Client: My target is the exodeoxyribonuclease VII small subunit from Acidimicrobiia: MADPGAPTDDPGGPEPAGYAEAMAELEAILTEIEDDAVDVDVLTRKVARAARLIRWCRGRIDGARVDVERIVADLDPDADPPAEGP
My starting minibinder is: SIMEKIKKKVRKEIKKLGKKFEKLKKEAEKKVKKKASPKNKKALSIANIGEAFIELLEAMVDSKKGLDVPLFKQFFKLAELLERILAKYLKKLN

This is the structural model for those sequences.
Amino acid sequence: MADPGAPTDDPGGPEPAGYAEAMAELEAILTEIEDDAVDVDVLTRKVARAARLIRWCRGRIDGARVDVERIVADLDPDADPPAEGP
Amino acid sequence: SIMEKIKKKVRKEIKKLGKKFEKLKKEAEKKVKKKASPKNKKALSIANIGEAFIELLEAMVDSKKGLDVPLFKQFFKLAELLERILAKYLKKLN
């Protein structure tokens, strides 16, 4: 018998397929936030979603930058490894 | 170079928008400190989204892969929309 996964708490929903989808959803969220009739609990989830979408976009930018720096360090065998802080 | 001049201009625009969000966030923080009502907390939550937007715009400009100007413009417009929404909302709370 396969073990079905437990329901996950998904405060942010699915990841966007790309920047265009992230932007479209962000715009929709901003429009919903502007509406005075929005319930407080719905608002809390929409704000969390917006923050996650922005962080997702930033992570793709930062991750791409980090990957390039790592690749360059690997190609230079004399380079010191990145320092590890506490 | 032309890209360096564009980035310099864009950083100035990000700074201007960032200062607007800083002012609005401080206003929202003062309201929450006086009264932690749902409406005041909404203002602070919106301000925190604005701060995250500014950080994203900065990451786009500082990317070593270069600045995707059309994409940046679209995100900048959304950040400007959010600033207007927050400013309007804070006015309503007075």
């Amino acid at each position: 018998m396969a073990d079905p996964g437990a329901p996950t708490d998904d405060p942010g929903g699915p990841e966007p397929a790309g920047y265009a989808e992230a932007m479209a959803e962000l715009e929709a969220i901003l429009t919903e936030i502007e509406d005075d009739a929005v319930d407080v609990d719905v608002l809390t989830r929409k704000v969390a979603r917006a923050a996650r979408l922005i962080r997702w976009c930033r992570g793709r930018i930062d991750g791409a930058r980090v990957d390039v720096e790592r690749i360059v360090a690997d190609l230079d065998p004399d380079a010191d490894p990145p320092a590890e802080g506490p | 170079s032309i890209m360096e001049k564009i980035k310099k201009k864009v950083r100035k625009e990000i700074k201007k928008l960032g200062k607007k969000f800083e002012k609005l966030k401080k206003e929202a923080e003062k309201k929450v400190k006086k009264k932690a009502s749902p409406k005041n907390k909404k203002a602070l939550s919106i301000a925190n989204i604005g701060e995250a937007f500014i950080e994203l715009l900065e990451a786009m400009v500082d990317s070593k892969k270069g600045l995707d100007v059309p994409l940046f413009k679209q995100f900048f417009k959304l950040a400007e929309l959010l600033e207007r929404i927050l400013a309007k909302y804070l006015k309503k709370l007075n």

Consultant: Every structure and outcome here is a prediction, and none rests on a binding measurement.

Client: Would ordering arginine in place of Lys65, valine in place of Leu78 and leucine in place of Lys92 give me a better binder?

Consultant: No, a far worse one is predicted. In the parent sequence, Leu78 rests against target Met23 and Glu27, Lys92 forms a salt bridge with target Asp36, and loop residue Lys65 has no lasting partner. The variant cannot be placed reliably, so the cause stays open.

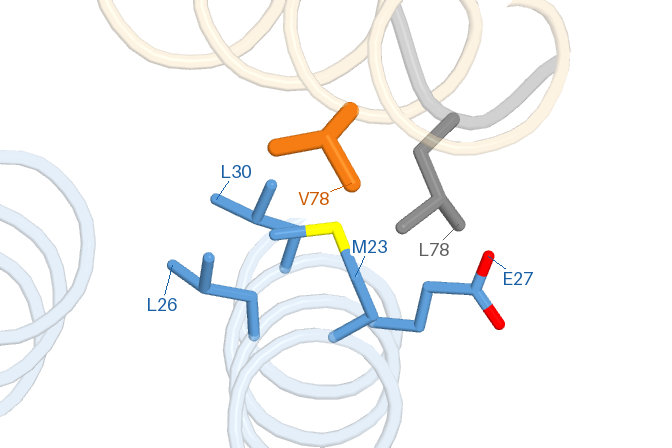
Valine (orange) in place of binder Leu78 (gray), with target Met23, Leu26, Glu27 and Leu30 (blue). In every panel, a dashed line is a polar contact in that particular model; the text counts only contacts that most of the models share.

Client: Tell me whether valine in place of Ile85 gains or loses affinity.

Consultant: It loses predicted affinity. On the binder's third helix, isoleucine touches target Leu30 and Glu34, while valine touches Ile33 and Glu34. Being a carbon shorter, it may leave that leucine less covered.

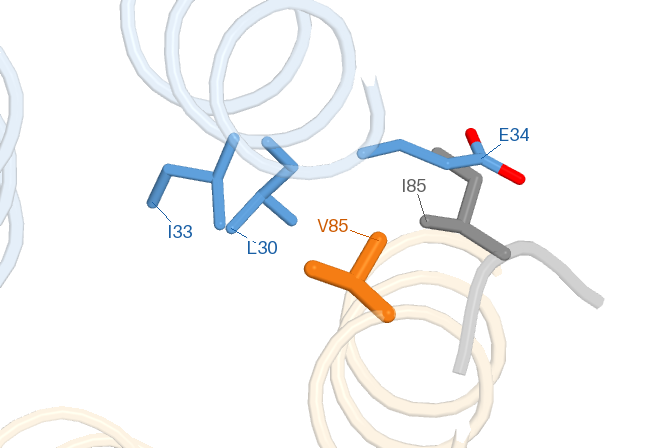
Valine in place of binder Ile85, with target Leu30, Ile33 and Glu34.

Client: Does tryptophan in place of Phe75 give better affinity than the parent sequence has?

Consultant: No, poorer computed affinity. This third-helix phenylalanine lies against target Tyr19, Met23 and Cys57. Tryptophan trades Tyr19 for Leu26, suggesting that the larger ring fits differently and gives up useful aromatic packing.

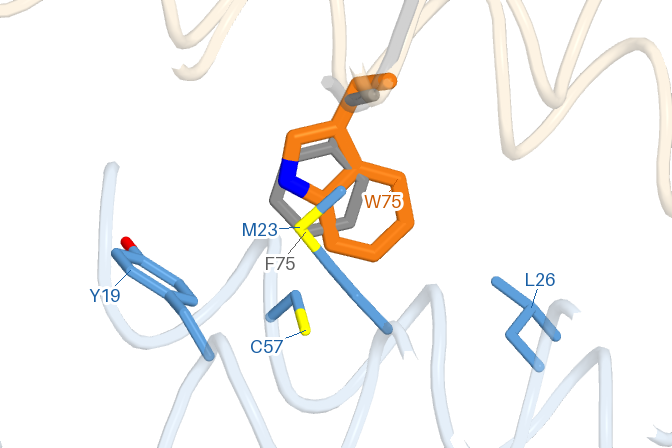
Tryptophan in place of binder Phe75, with target Tyr19, Met23, Leu26 and Cys57.

Client: Do isoleucine in place of Leu56, tryptophan in place of Leu82 and leucine in place of Ile85 compromise recognition?

Consultant: Yes, modelled recognition suffers. Leu56, on the binder's second helix, normally meets target Ile54, Cys57 and Arg58, while binder Leu82 and Ile85 share target Leu30. Altered branching and bulk could disturb that packing, but there is no trustworthy arrangement of the variant to confirm it.

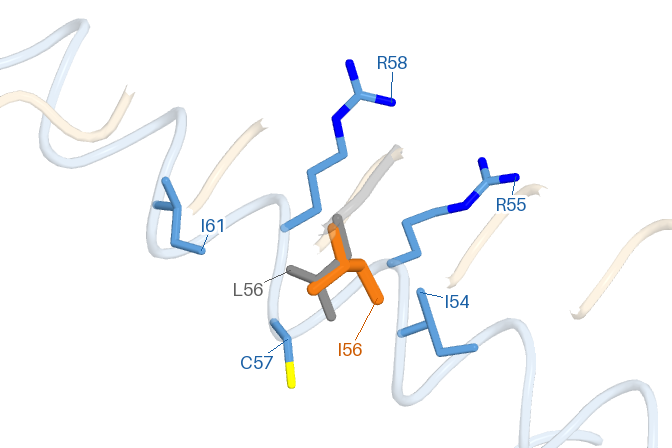
Isoleucine in place of binder Leu56, overlaid on the parent's pose, with target Ile54, Cys57 and Arg58.

Client: With isoleucine in place of Phe75 and leucine in place of Lys88, is binding tighter or looser?

Consultant: Much looser, by prediction. The edits remove the ring beside target Tyr19 and the charge paired with target Glu34. Either loss could matter, and the new contacts are too uncertain to describe.

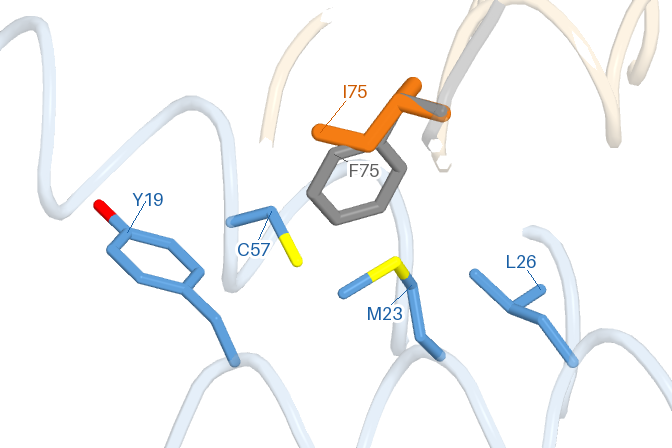
Isoleucine in place of binder Phe75, overlaid on the parent's pose, with target Tyr19, Met23 and Cys57.

Client: Would ordering arginine in place of Leu81 give me a better binder?

Consultant: Yes, a better binder is predicted, and it becomes the parent sequence. The third-helix leucine touches only target Leu30. Arginine keeps that contact, hydrogen-bonds to target Thr31 and the backbone of Glu27, and forms a salt bridge with Glu34. Its long stem apparently does leucine's job while its charged tip reaches polar neighbours.

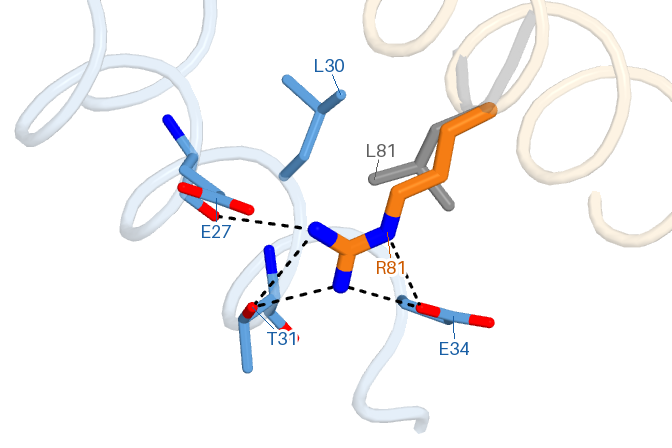
Arginine in place of binder Leu81, the old binder overlaid on the new pose, with target Glu27, Leu30, Thr31 and Glu34.

Client: Tell me whether isoleucine in place of Leu82 gains or loses affinity.

Consultant: Neither; computed affinity is about the same, so the parent sequence stays. Both side chains reach target Leu30 from the third helix, and that contact seems to accept either branching pattern.

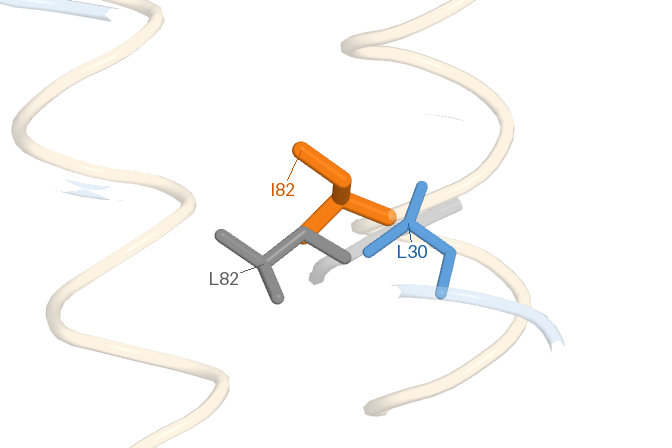
Isoleucine in place of binder Leu82, with target Leu30.

Client: Do methionine in place of Ile46, leucine in place of Ile49 and glutamate in place of Ala52 give better affinity?

Consultant: Yes, better predicted affinity, and all three second-helix edits carry forward. Methionine keeps the contact with target Ile33. Position 49 shifts from target Val47 to Ala50, Ala51 and Ile54, a nonpolar patch suited to leucine. Glutamate retains alanine's contact with target Ile54 and adds a salt bridge to Arg55. Packing and charge may both help, but this round cannot separate them.

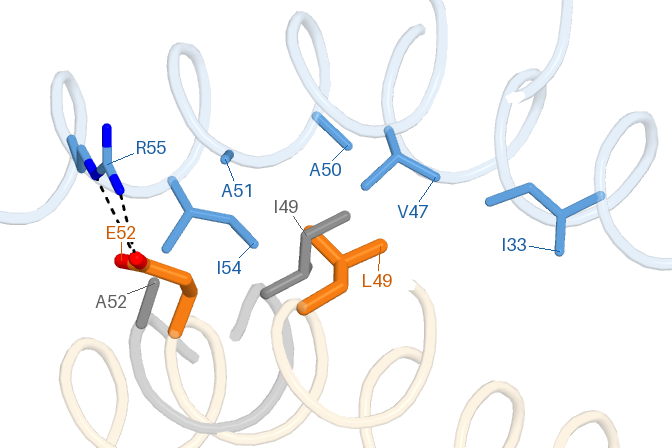
Leucine in place of binder Ile49 and glutamate in place of Ala52, with target Val47, Ala50, Ala51, Ile54 and Arg55.

Client: Do glutamine in place of Glu52, leucine in place of Ala59 and alanine in place of Phe75 compromise recognition?

Consultant: Yes, recognition is expected to weaken. Neutral glutamine touches target Ala51 and loses the Arg55 salt bridge, while alanine at 75 no longer reaches target Cys57. Leucine sits more fully against target Arg58 and Ile61 than Ala59 does in the parent binder. However, binder Met60 loses target Ile61, and binder Arg81 loses its backbone hydrogen bond. These losses plausibly outweigh the added packing.

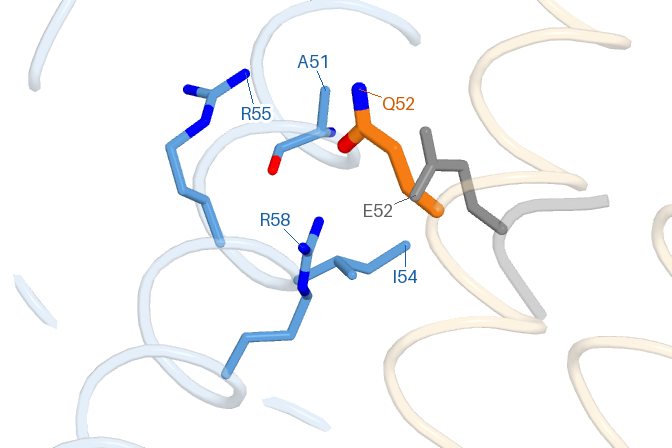
Glutamine in place of binder Glu52, with target Ala51, Ile54 and Arg55.

Client: With methionine in place of Leu49, tyrosine in place of Glu52 and isoleucine in place of Phe53, is binding tighter or looser?

Consultant: Looser, as modelled. Methionine exchanges target Ala51 for Val47, and position 53 still touches target Ile54. Tyrosine leaves target Arg55 for the target's Ile71, Asp74 and Leu75, hydrogen-bonding to the aspartate. Those contacts may not repay the lost salt bridge, though the other edits could also contribute.

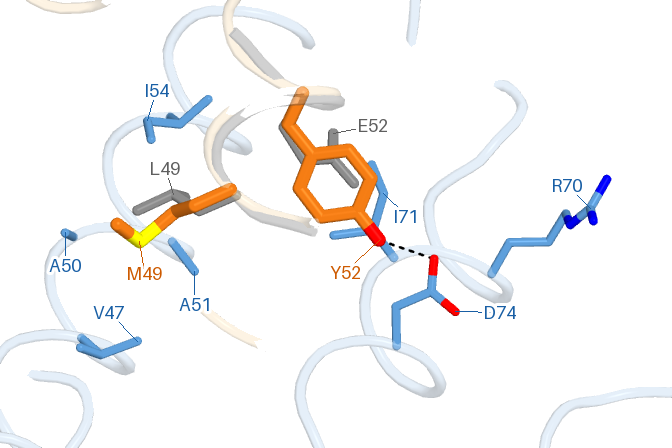
Methionine in place of binder Leu49 and tyrosine in place of Glu52, the old binder overlaid on the new pose, with target Val47, Ile54, Ile71 and Asp74.

Client: Would ordering tyrosine in place of Phe53, glycine in place of Ala59 and isoleucine in place of Phe75 give me a better binder?

Consultant: No, a worse one is predicted. Tyrosine keeps target Ile54, glycine only grazes Ile61, and isoleucine holds Met23 but loses Cys57. Although binder Leu78 gains target Leu26, the missing ring at 75 may cost packing, and glycine tends to destabilize helices.

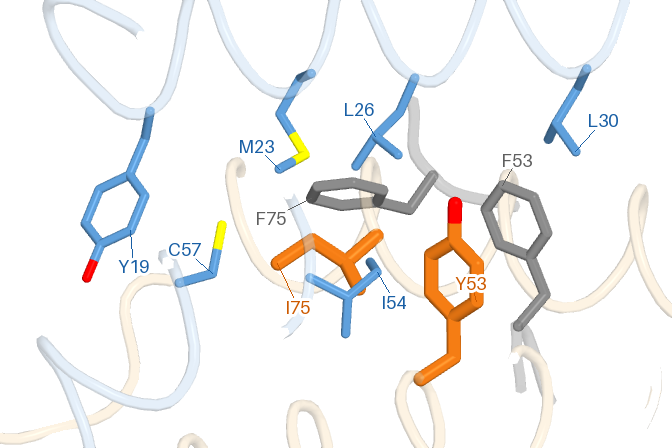
Isoleucine in place of binder Phe75 and tyrosine in place of Phe53, with target Met23, Ile54 and Cys57.

Client: Tell me whether the variant with tryptophan in place of Gln74 and alanine in place of Arg81 gains or loses affinity.

Consultant: It loses a great deal of predicted affinity. Tryptophan keeps glutamine's contact with target Met23 and adds a hydrogen bond to Glu27. Alanine, however, scarcely reaches target Leu30 and forfeits all of arginine's polar contacts. Given arginine's earlier benefit alone, its removal is the likelier cause.

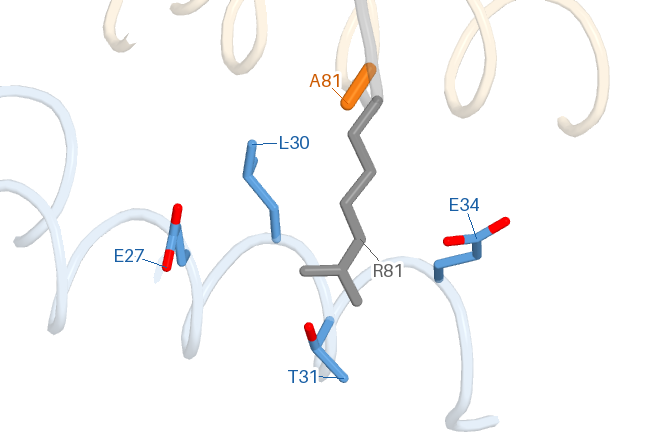
Alanine in place of binder Arg81, with target Glu27, Leu30, Thr31 and Glu34.

Client: Do alanine in place of Leu49 and tyrosine in place of Ile85 give better affinity than the parent sequence has?

Consultant: No, far poorer computed affinity. Alanine merely brushes target Val47 and Ile54, probably leaving leucine's patch underfilled. Tyrosine swaps target Leu30 for Ile33, and binder Arg81 loses its hydrogen bond to the target backbone, so either edit could be responsible.

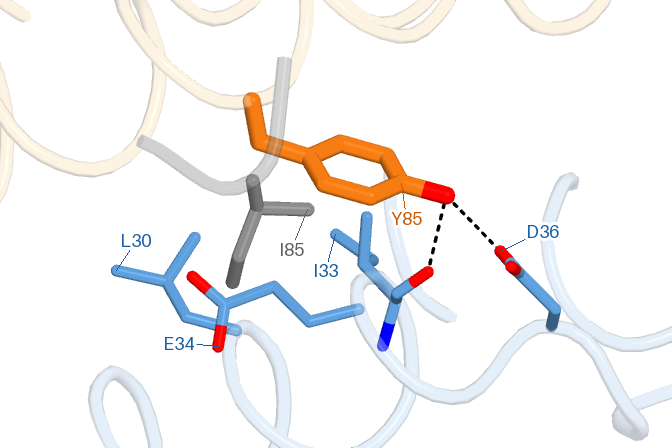
Tyrosine in place of binder Ile85, with target Leu30, Ile33 and Glu34.

Client: Do leucine in place of Lys42 and isoleucine in place of Leu71 compromise recognition?

Consultant: No, predicted recognition improves, and both join the parent sequence. On the second helix, leucine keeps lysine's contact with target Leu43 and adds Val40, nonpolar partners that plausibly prefer an uncharged neighbour. On the third, isoleucine keeps target Tyr19 but releases Met23. Binder Leu78 and Ile85 also gain target Leu26 and Ile33 respectively, so the benefit may be distributed.

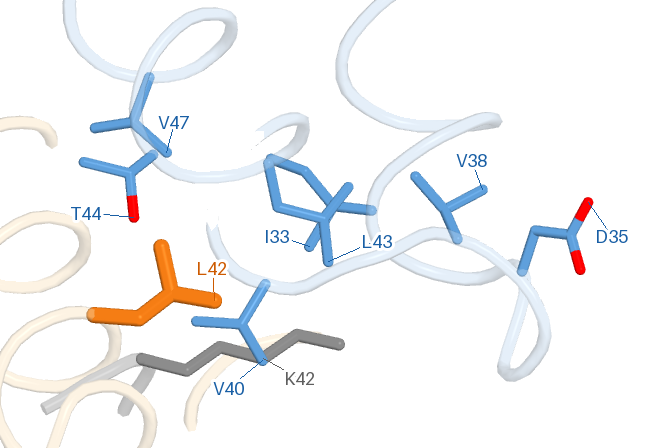
Leucine in place of binder Lys42, with target Val40 and Leu43.

Client: With lysine in place of Ala36, leucine in place of Met46 and glutamate in place of Asn48, is binding tighter or looser?

Consultant: Neither; it is expected to bind about as well, and the parent sequence stands. Binder positions 36, in a loop, and 48, on the second helix, have no consistent target partner before or after. Leucine keeps target Ile33 and adds Val47 without evident benefit.

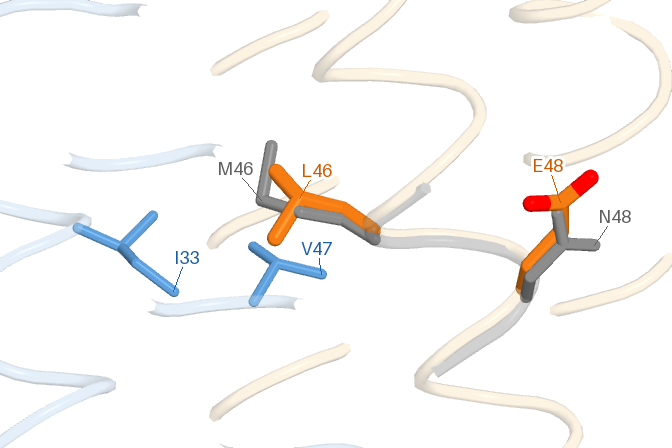
Leucine in place of binder Met46 and glutamate in place of Asn48, with target Ile33 and Val47.

Client: Would ordering serine in place of Lys39 and glutamate in place of Ile85 give me a better binder?

Consultant: No, an equivalent one is predicted, so neither edit is kept. Serine largely withdraws from target Val40. Glutamate loses target Leu30 and approaches the like charge of Asp36, while binder Leu78 loses target Leu26 and Leu30. A new salt bridge from binder Arg81 to target Glu27 may compensate.

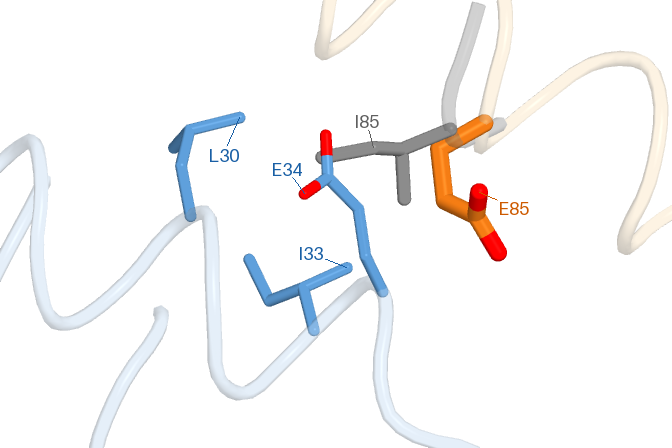
Glutamate in place of binder Ile85, with target Leu30, Ile33 and Glu34.

Client: Tell me whether the variant with methionine in place of Leu42, tyrosine in place of Leu49 and valine in place of Phe75 gains or loses affinity.

Consultant: It loses modelled affinity heavily. Methionine trades target Val40 for Thr44, tyrosine spreads onto Leu30 and Ile33, and valine gives up Tyr19 and Cys57. Binder Leu78 and Ile85 lose contacts too. The bulky tyrosine may crowd the interface while valine underfills it.

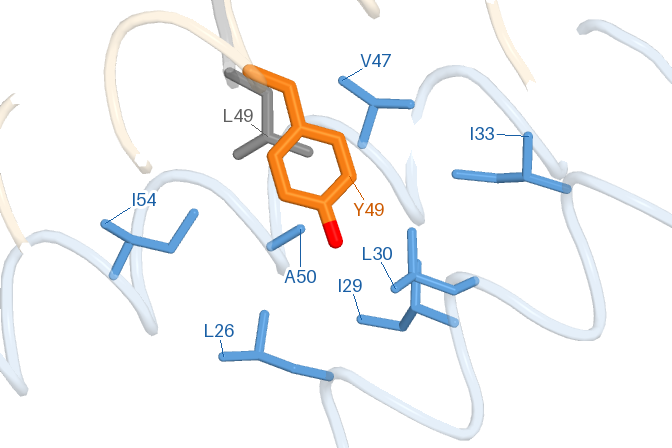
Tyrosine in place of binder Leu49, with target Leu30, Ile33, Val47 and Ile54.

Client: Which design comes out best?

Consultant: The one carrying Leu42, Met46, Leu49, Glu52, Ile71 and Arg81. It is predicted to bind far better than the start, with a confidently modelled interface: SIMEKIKKKVRKEIKKLGKKFEKLKKEAEKKVKKKASPKNKLALSMANLGEEFIELLEAMVDSKKGLDVPIFKQFFKLAERLERILAKYLKKLN

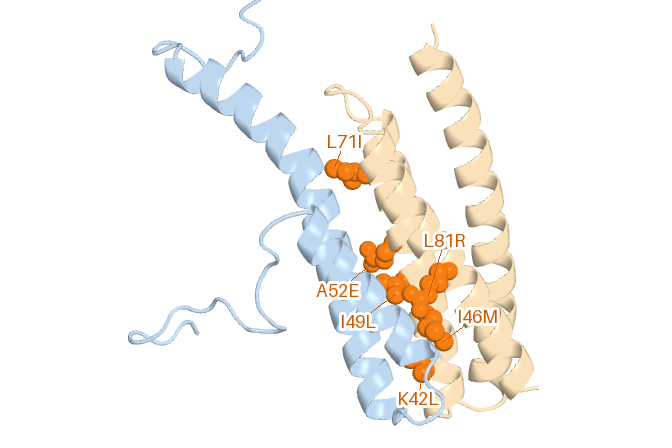
The whole final complex, target pale blue and binder pale orange, with side chains that differ from the start as orange spheres.

Client: What does this target want from a binder?

Consultant: The predictions favor two helices presenting a closely fitted nonpolar face. That means binder Leu42 against target Val40 and Leu43, binder Leu49 against the target patch from Val47 to Ile54, and binder Phe75 among target Tyr19, Met23 and Cys57. Binder Leu56, Leu78 and Ile85 complete the face. They also favor complementary charges alongside it, most clearly binder Arg81 by target Thr31 and Glu34, and probably binder Glu52 opposite target Arg55.

Binder positions 46 and 82 appear to tolerate similar nonpolar side chains. The predictions argue against valine at 85, although glutamate is tolerated there alongside another edit. Every variant replacing binder Phe75, Leu49, Glu52 or Arg81 fares worse, so those are best left in place, bearing in mind that among these replacements only tryptophan at 75 is judged alone.